# Tuning a minibinder against ribonuclease HII

The binder covers a largely helical surface of ribonuclease HII from Actinomycetota. One target helix offers a stretch of mostly nonpolar side chains, flanked by charged residues and the edge of a β-strand. A 68-residue, three-helix minibinder lies across this patch.

Target sequence: MAVGDLLLEPEKWGWRMGYARVAGTDEAGRGALAGPLVAAAVILPEERELAGLEGLTDSKLLAPEKRRQFFRTIIEVAESWNYACVAPGTIDSGGLQPANLSAMREAVAGLKPEPDLVIVDFYKVDDLEIPQWGLVHGDRVCRSVAAASVLAKVIRDHLMMVWAVLYPEYGFEKNKGYGTEQHWKALDELGPLPCHRASFKGVNQMELQLDEEYGA

Starting binder: MTTEEKIKAQATKAYDLIDEIFELYESDDVDEEEIKKKKAELKEAFDEIEKEEGEPPVDGFAKNFRLL

The predicted pose of the binder on its target:
Amino acid sequence: MAVGDLLLEPEKWGWRMGYARVAGTDEAGRGALAGPLVAAAVILPEERELAGLEGLTDSKLLAPEKRRQFFRTIIEVAESWNYACVAPGTIDSGGLQPANLSAMREAVAGLKPEPDLVIVDFYKVDDLEIPQWGLVHGDRVCRSVAAASVLAKVIRDHLMMVWAVLYPEYGFEKNKGYGTEQHWKALDELGPLPCHRASFKGVNQMELQLDEEYGA
Amino acid sequence: MTTEEKIKAQATKAYDLIDEIFELYESDDVDEEEIKKKKAELKEAFDEIEKEEGEPPVDGFAKNFRLL
Repeated sequence: MAVGDLLLEPEKWGWRMGYARVAGTDEAGRGALAGPLVAAAVILPEERELAGLEGLTDSKLLAPEKRRQFFRTIIEVAESWNYACVAPGTIDSGGLQPANLSAMREAVAGLKPEPDLVIVDFYKVDDLEIPQWGLVHGDRVCRSVAAASVLAKVIRDHLMMVWAVLYPEYGFEKNKGYGTEQHWKALDELGPLPCHRASFKGVNQMELQLDEEYGA
Repeated sequence: MTTEEKIKAQATKAYDLIDEIFELYESDDVDEEEIKKKKAELKEAFDEIEKEEGEPPVDGFAKNFRLL
């Protein structure tokens, strides 16, 4: 399979098995030190000719400009799409994996019409009554999962620009909240913000400092 | 304009400004002064959304992606 070309057809297999509305879902921002986790879900039309989606694939494999172009096309052509955001405070209090699964469940639950099959990148979503297929590299082999990955990434990147404007010293416009060397330096010099995930290792300098003094 | 119409206008403006800022960063010759100008305009849009929503700008902007 060529990079940037979705030649595999998991949705077609779903349709052949009798599923009518096949949704893909994916998330962005699990590993970031700051900002929300964003999940998205997409039902694409069964039509094989989706103009403007040539080369759609995993959002991480796309140039940023291309991702933004795909975002516009996806929201225009999709039969249905939805997203959900989980704030850092919720991640801190309930844990990353429960937050991720909750966001994906919410993104799927808001699709209209309701899907009868959900394709997920890699793992299953708890408490979802709709049949699911967990596909390894689903965002590279499944067009609707690839579309969801683009939506989640673009939405999250736009949201991180809010923090970049409010707090220009952390480099959010480039690092998107991820733990780059520059981001860690800003954390060391300036401390965490409300948008930081205080529960992530190293982010809350006060707790780490106390642990070292007390437990070391 | 209604509160909802004001929020939609500012969220659309914010979205477009963010796209423009990303495009400026991705150009061969990064125009830092134009980026700074657009970030100031973006902050004004976020401030208006916060005023109308009564919520922090990230939450207000996040709610309104569906309006695009």

All structures and outcomes here are computed predictions, plausible but untested by experiment. Each variant is built on the template, the best design so far, and compared with it.

## Variant 1: V58W/A62F

Introducing V58W/A62F is predicted to lower binding. In binder helix 3, Trp58 extends to target Leu166, and Phe62 spreads over target Tyr83, Ala84 and Cys85. However, binder Lys63 loses its backbone hydrogen bond to Tyr83, suggesting that the added bulk disturbs the fit against the strand.

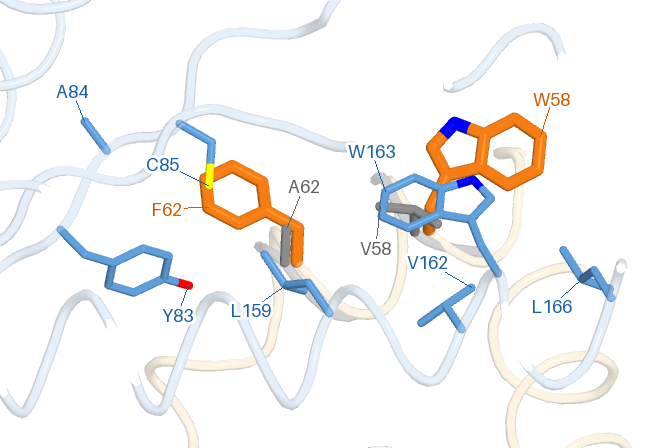
V58W/A62F near target Tyr83, Leu159 and Trp163, with old side chains gray, new ones orange and target residues blue. Dashes in these pictures mark polar contacts in a single prediction; a bond that most other predictions lack is treated as absent in the text.

## Variant 2: D19L

The modelled outcome of D19L is a large loss of binding. Asp19, in binder helix 1, forms a salt bridge with target Arg72 and a hydrogen bond to target His158. Leucine can make neither and rests against target Arg68. Binder Tyr15 and Asp16 also lose Arg72, so the aspartate may hold that arginine in place for its neighbours.

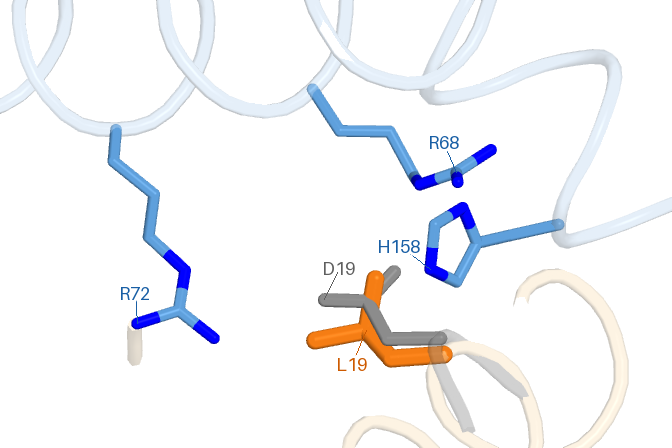
D19L with target Arg68, Arg72 and His158.

## Variant 3: F61R

The F61R mutant is expected to bind far less avidly than the template. Binder Phe61 sits against target His158, Leu159 and Val162, whereas arginine only grazes Leu159. Nearby, binder Val58 loses target Val162 and Trp163. A charged group probably costs too much to bury in this mostly nonpolar patch.

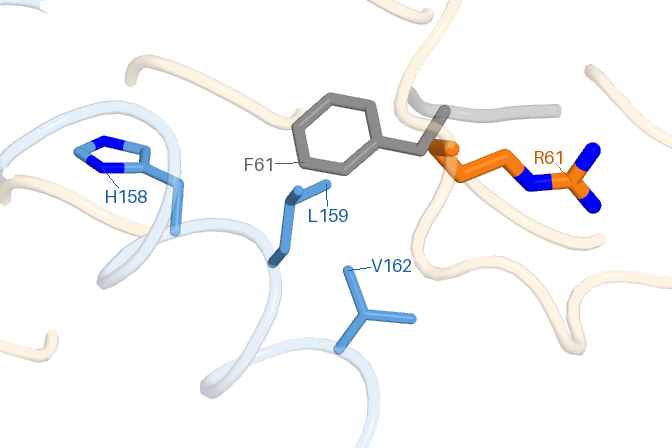
F61R with target His158, Leu159 and Val162.

## Variant 4: K39R/A62I

Predicted binding after K39R/A62I is worse than the template's. In binder helix 2, Arg39 keeps the salt bridge to target Glu173 but trades contact with target Val165 for a hydrogen bond to the adjacent Ala164 backbone. Binder Ile62 reaches target Cys85, while binder Tyr25 and Lys63 lose hydrogen bonds. Either mutation could be responsible.

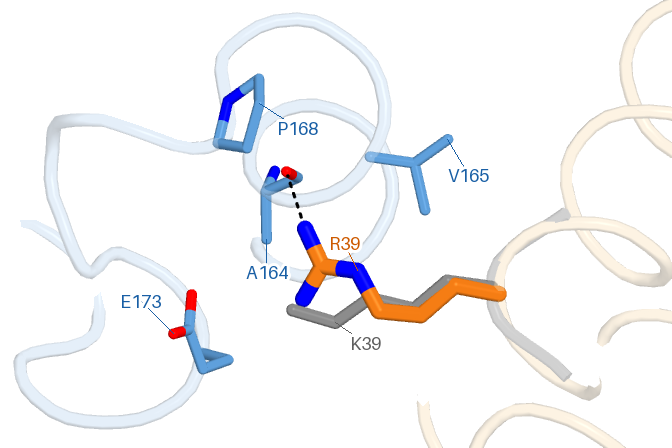
K39R with target Ala164, Val165 and Glu173.

## Variant 5: Q10L/Y15F

The binder is modified through Q10L/Y15F, and its computed affinity rises. Binder Phe15 keeps the tyrosine's contacts with target Phe71, Arg72 and His158 and adds Val154, perhaps because the ring settles better without a hydroxyl. Binder position 10 makes no lasting contact before or after, though an indirect contribution is possible. This variant becomes the template.

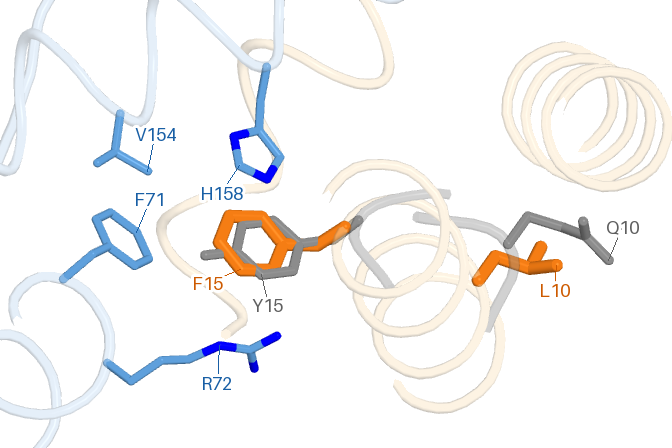
Q10L/Y15F with target Phe71, Arg72, Val154 and His158.

## Variant 6: K43Y/V58S

When you put K43Y/V58S into the binder, predicted affinity falls sharply. In the template, binder Lys43 touches target Val165, and binder Val58 touches target Trp163. The variant cannot be placed reliably, so its contacts are unknown. Small, polar serine may give up useful nonpolar packing, but the tyrosine could also be at fault.

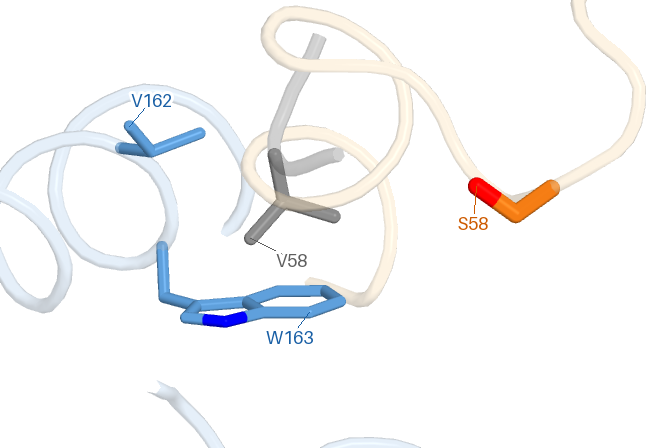
V58S, laid onto the template's pose, with target Val162 and Trp163.

## Variant 7: F22Y/F61R

Introducing F22Y/F61R is predicted to lower binding greatly. Binder Tyr22 hydrogen-bonds to the backbone of target Asp157 but gives up the phenylalanine's contacts with target Arg68 and His158. Binder Arg61 again only skims the surface. Since F61R alone is very damaging in variant 3, this result says little about Tyr22.

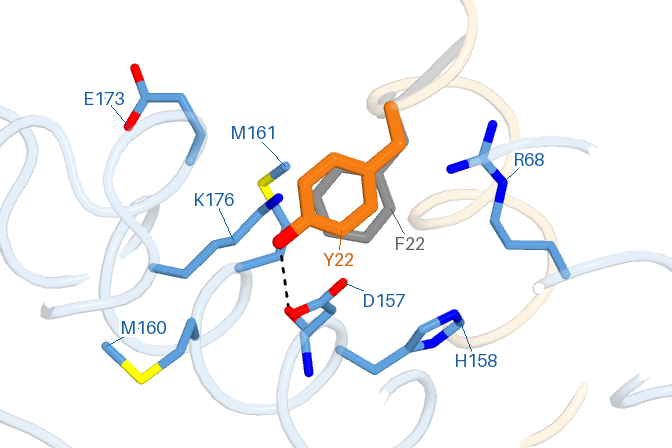
F22Y with target Arg68, Asp157, His158 and Met161.

## Variant 8: E23R/F46L

The computed outcome of E23R/F46L is a gain in binding. Binder Glu23 hardly reaches the target, whereas the longer Arg23 forms a salt bridge with target Glu65, despite the like charge of target Arg68 nearby. Binder Leu46 keeps the phenylalanine's contact with target Val162. The new charge pair is a plausible cause, though neither mutation is tested alone. Both join the template.

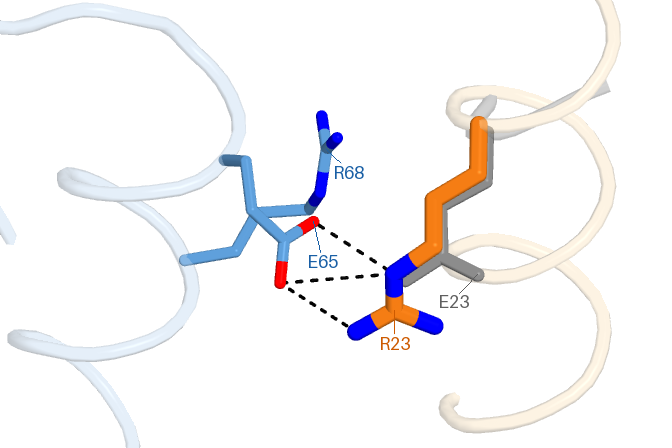
E23R with target Glu65 and Arg68.

## Variant 9: F65Y/L68I

The F65Y/L68I mutant is expected to bind about as well as the template. Binder Tyr65 loses target Leu159 but hydrogen-bonds to target His158 and touches target Phe71. At the binder's tail, Ile68 lets go of that same Phe71. Gains and losses may cancel, and the template stays as it is.

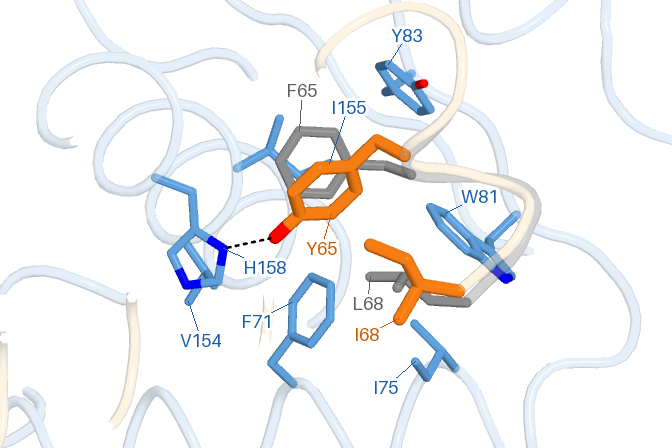
F65Y/L68I with target Phe71, Tyr83, Ile155 and His158.

## Variant 10: D19P/L68V

Modelled binding after D19P/L68V is far worse than the template's. Binder Pro19 lacks the aspartate's polar bonds to target Arg72 and His158. Proline also has no backbone amide hydrogen, so it probably strains helix 1. Binder Val68, shorter than leucine, loses target Phe71.

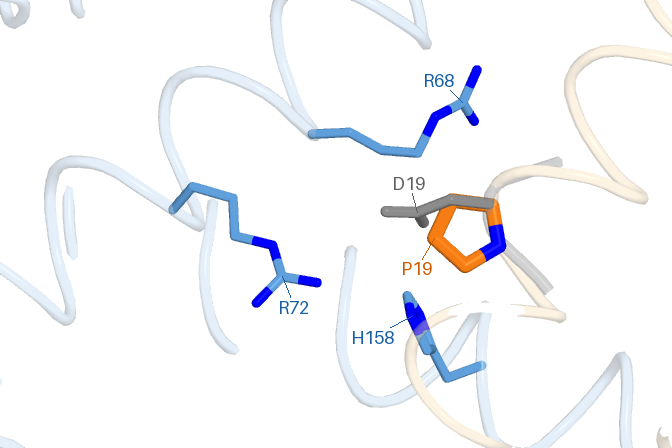
D19P with target Arg68, Arg72 and His158.

## Variant 11: F15Y/E26S

With F15Y/E26S modifying the binder, its predicted affinity falls. Returning binder position 15 to tyrosine costs contact with target Arg72 and Val154. Binder Ser26, short and neutral, replaces neither the glutamate's salt bridge to target Arg68 nor its contact with target Pro64. Both changes may contribute.

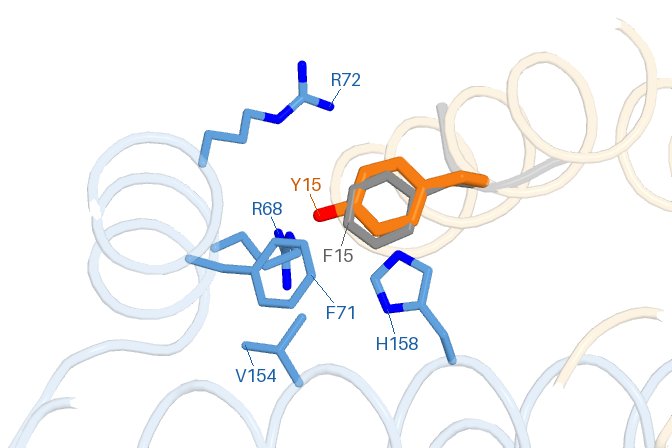
F15Y with target Phe71, Arg72, Val154 and His158.

## Variant 12: F15Y/A62L

When you put F15Y/A62L into the binder, computed affinity falls. Binder Tyr15 again misses target Val154. Binder Leu62 adds packing against target Tyr83 and Cys85, yet binder Lys63 loses its backbone hydrogen bond, as with the earlier enlargements of Ala62. That bond also disappears in variant 9 without net harm, so it may not be the whole explanation.

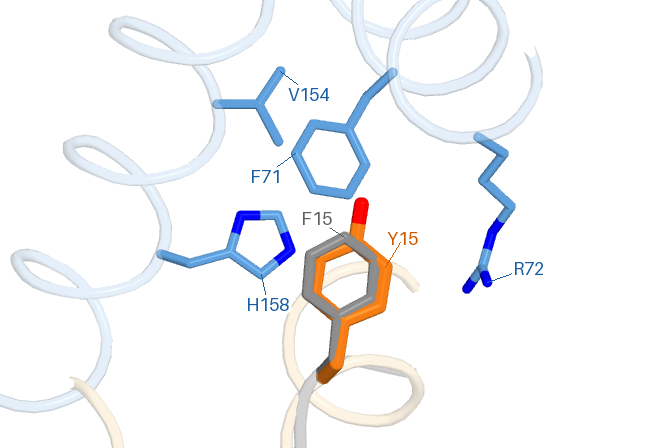
F15Y beside target Phe71, Arg72, Val154 and His158.

## Variant 13: F15Q/I18Y

Introducing F15Q/I18Y is expected to lower binding steeply. Binder Gln15 exchanges the ring's broad packing for a hydrogen bond to target His158. Binder Tyr18 keeps the isoleucine's partners, target His158 and Met161, and bonds to the His158 backbone. New hydrogen bonds may repay little here, since polar groups must shed water to form them.

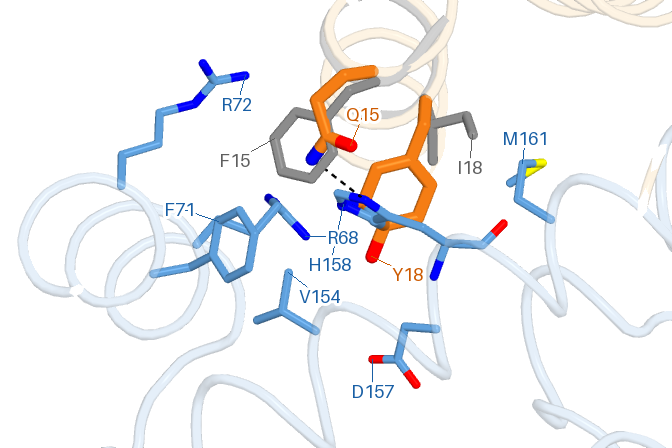
F15Q/I18Y with target Phe71, Val154, His158 and Met161.

## Variant 14: D19L

The predicted outcome of D19L on the current template is a loss of binding. Binder Leu19 lies against target Arg68 and His158, but the salt bridge to target Arg72 and the hydrogen bond to His158 vanish. The penalty is milder than in variant 2, yet again suggests that similar size cannot substitute for a carboxylate.

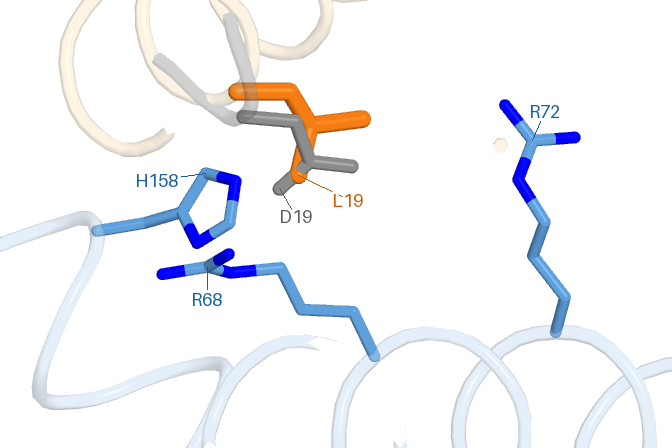
D19L beside target Arg68, Arg72 and His158.

## Variant 15: R23E/F65N

The R23E/F65N mutant is expected to bind less avidly than the template. Reverting binder position 23 removes the salt bridge to target Glu65. Binder Asn65 merely brushes target Tyr83, where phenylalanine also covers target Ile155, His158 and Leu159. A charge pair and nonpolar packing go together, so their shares cannot be separated.

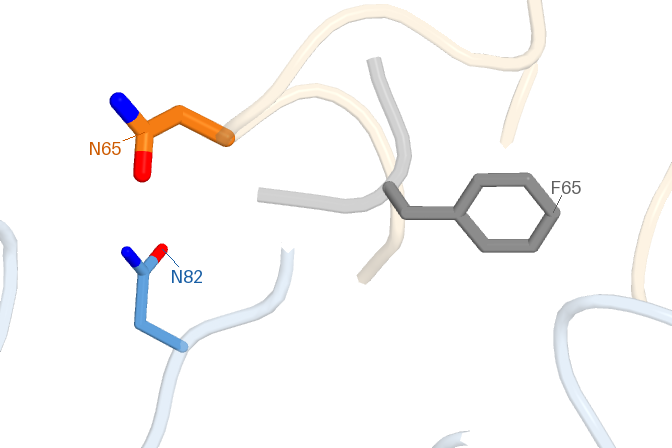
F65N near target Asn82, with the old binder laid onto the new pose.

## Variant 16: E26W

Computed binding after E26W is far worse than the template's. Binder Trp26 still touches target Pro64 but cannot form the glutamate's salt bridge with target Arg68. Together with the serine in variant 11, this suggests that the position needs negative charge more than surface coverage.

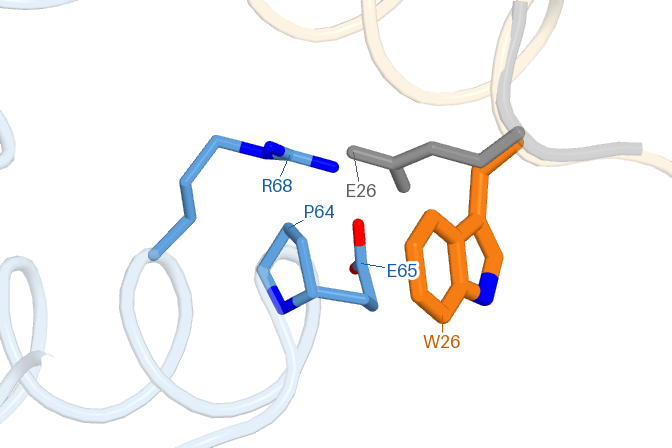
E26W with target Pro64, Glu65 and Arg68.

## Variant 17: F65I

The binder is modified through F65I, and its predicted affinity rises. Binder Ile65 keeps target Tyr83 and Ile155, including the backbone hydrogen bond to Tyr83. It releases target His158 and Leu159, which binder Phe61 now contacts. A smaller nonpolar side chain may let the neighbouring ring seat better. This variant becomes the template.

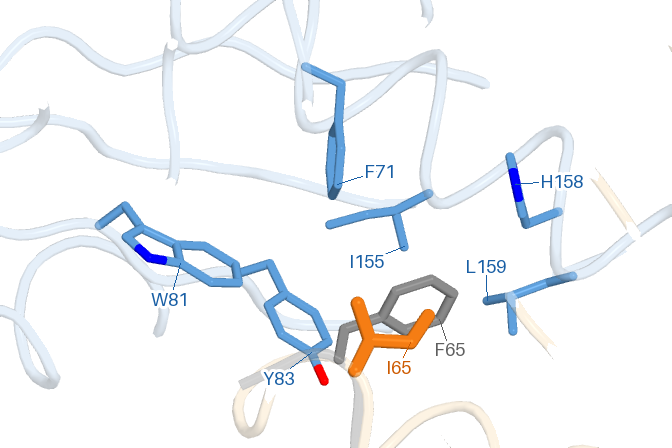
F65I with target Tyr83, Ile155, His158 and Leu159.

## What this target wants from a binder

The best design is variant 17, which carries Q10L/Y15F/E23R/F46L/F65I. It is predicted to bind far better than the start, with a confidently modelled interface.

Final binder: MTTEEKIKALATKAFDLIDEIFRLYESDDVDEEEIKKKKAELKEALDEIEKEEGEPPVDGFAKNIRLL

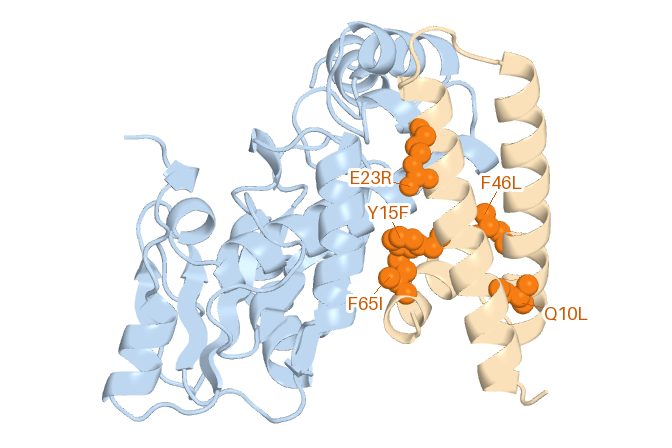
The final complex, with the target pale blue, the binder pale orange and side chains that differ from the start as orange spheres.

The predictions favor a nonpolar centre. Binder Phe15, Ile18, Phe22 and Phe61 gather around target His158, while binder Leu42, Leu46 and Val58 cover the target's Val162, Trp163 and Val165. Single mutations support phenylalanine over arginine at binder position 61 and isoleucine over phenylalanine at 65. The case for Phe15 rests on paired changes.

Around that centre, they favor matched charges: binder Asp19 for target Arg72, binder Glu26 for target Arg68 and, less certainly, binder Arg23 for target Glu65. Where helix 3 makes backbone hydrogen bonds to target Tyr83, they appear to favor a small residue, binder Ala62, although larger ones are only tried alongside other mutations.

They argue against removing the acids at binder positions 19 and 26, placing proline within helix 1, or swapping nonpolar contacts for strongly polar side chains. Extra contacts alone do not ensure better predicted binding.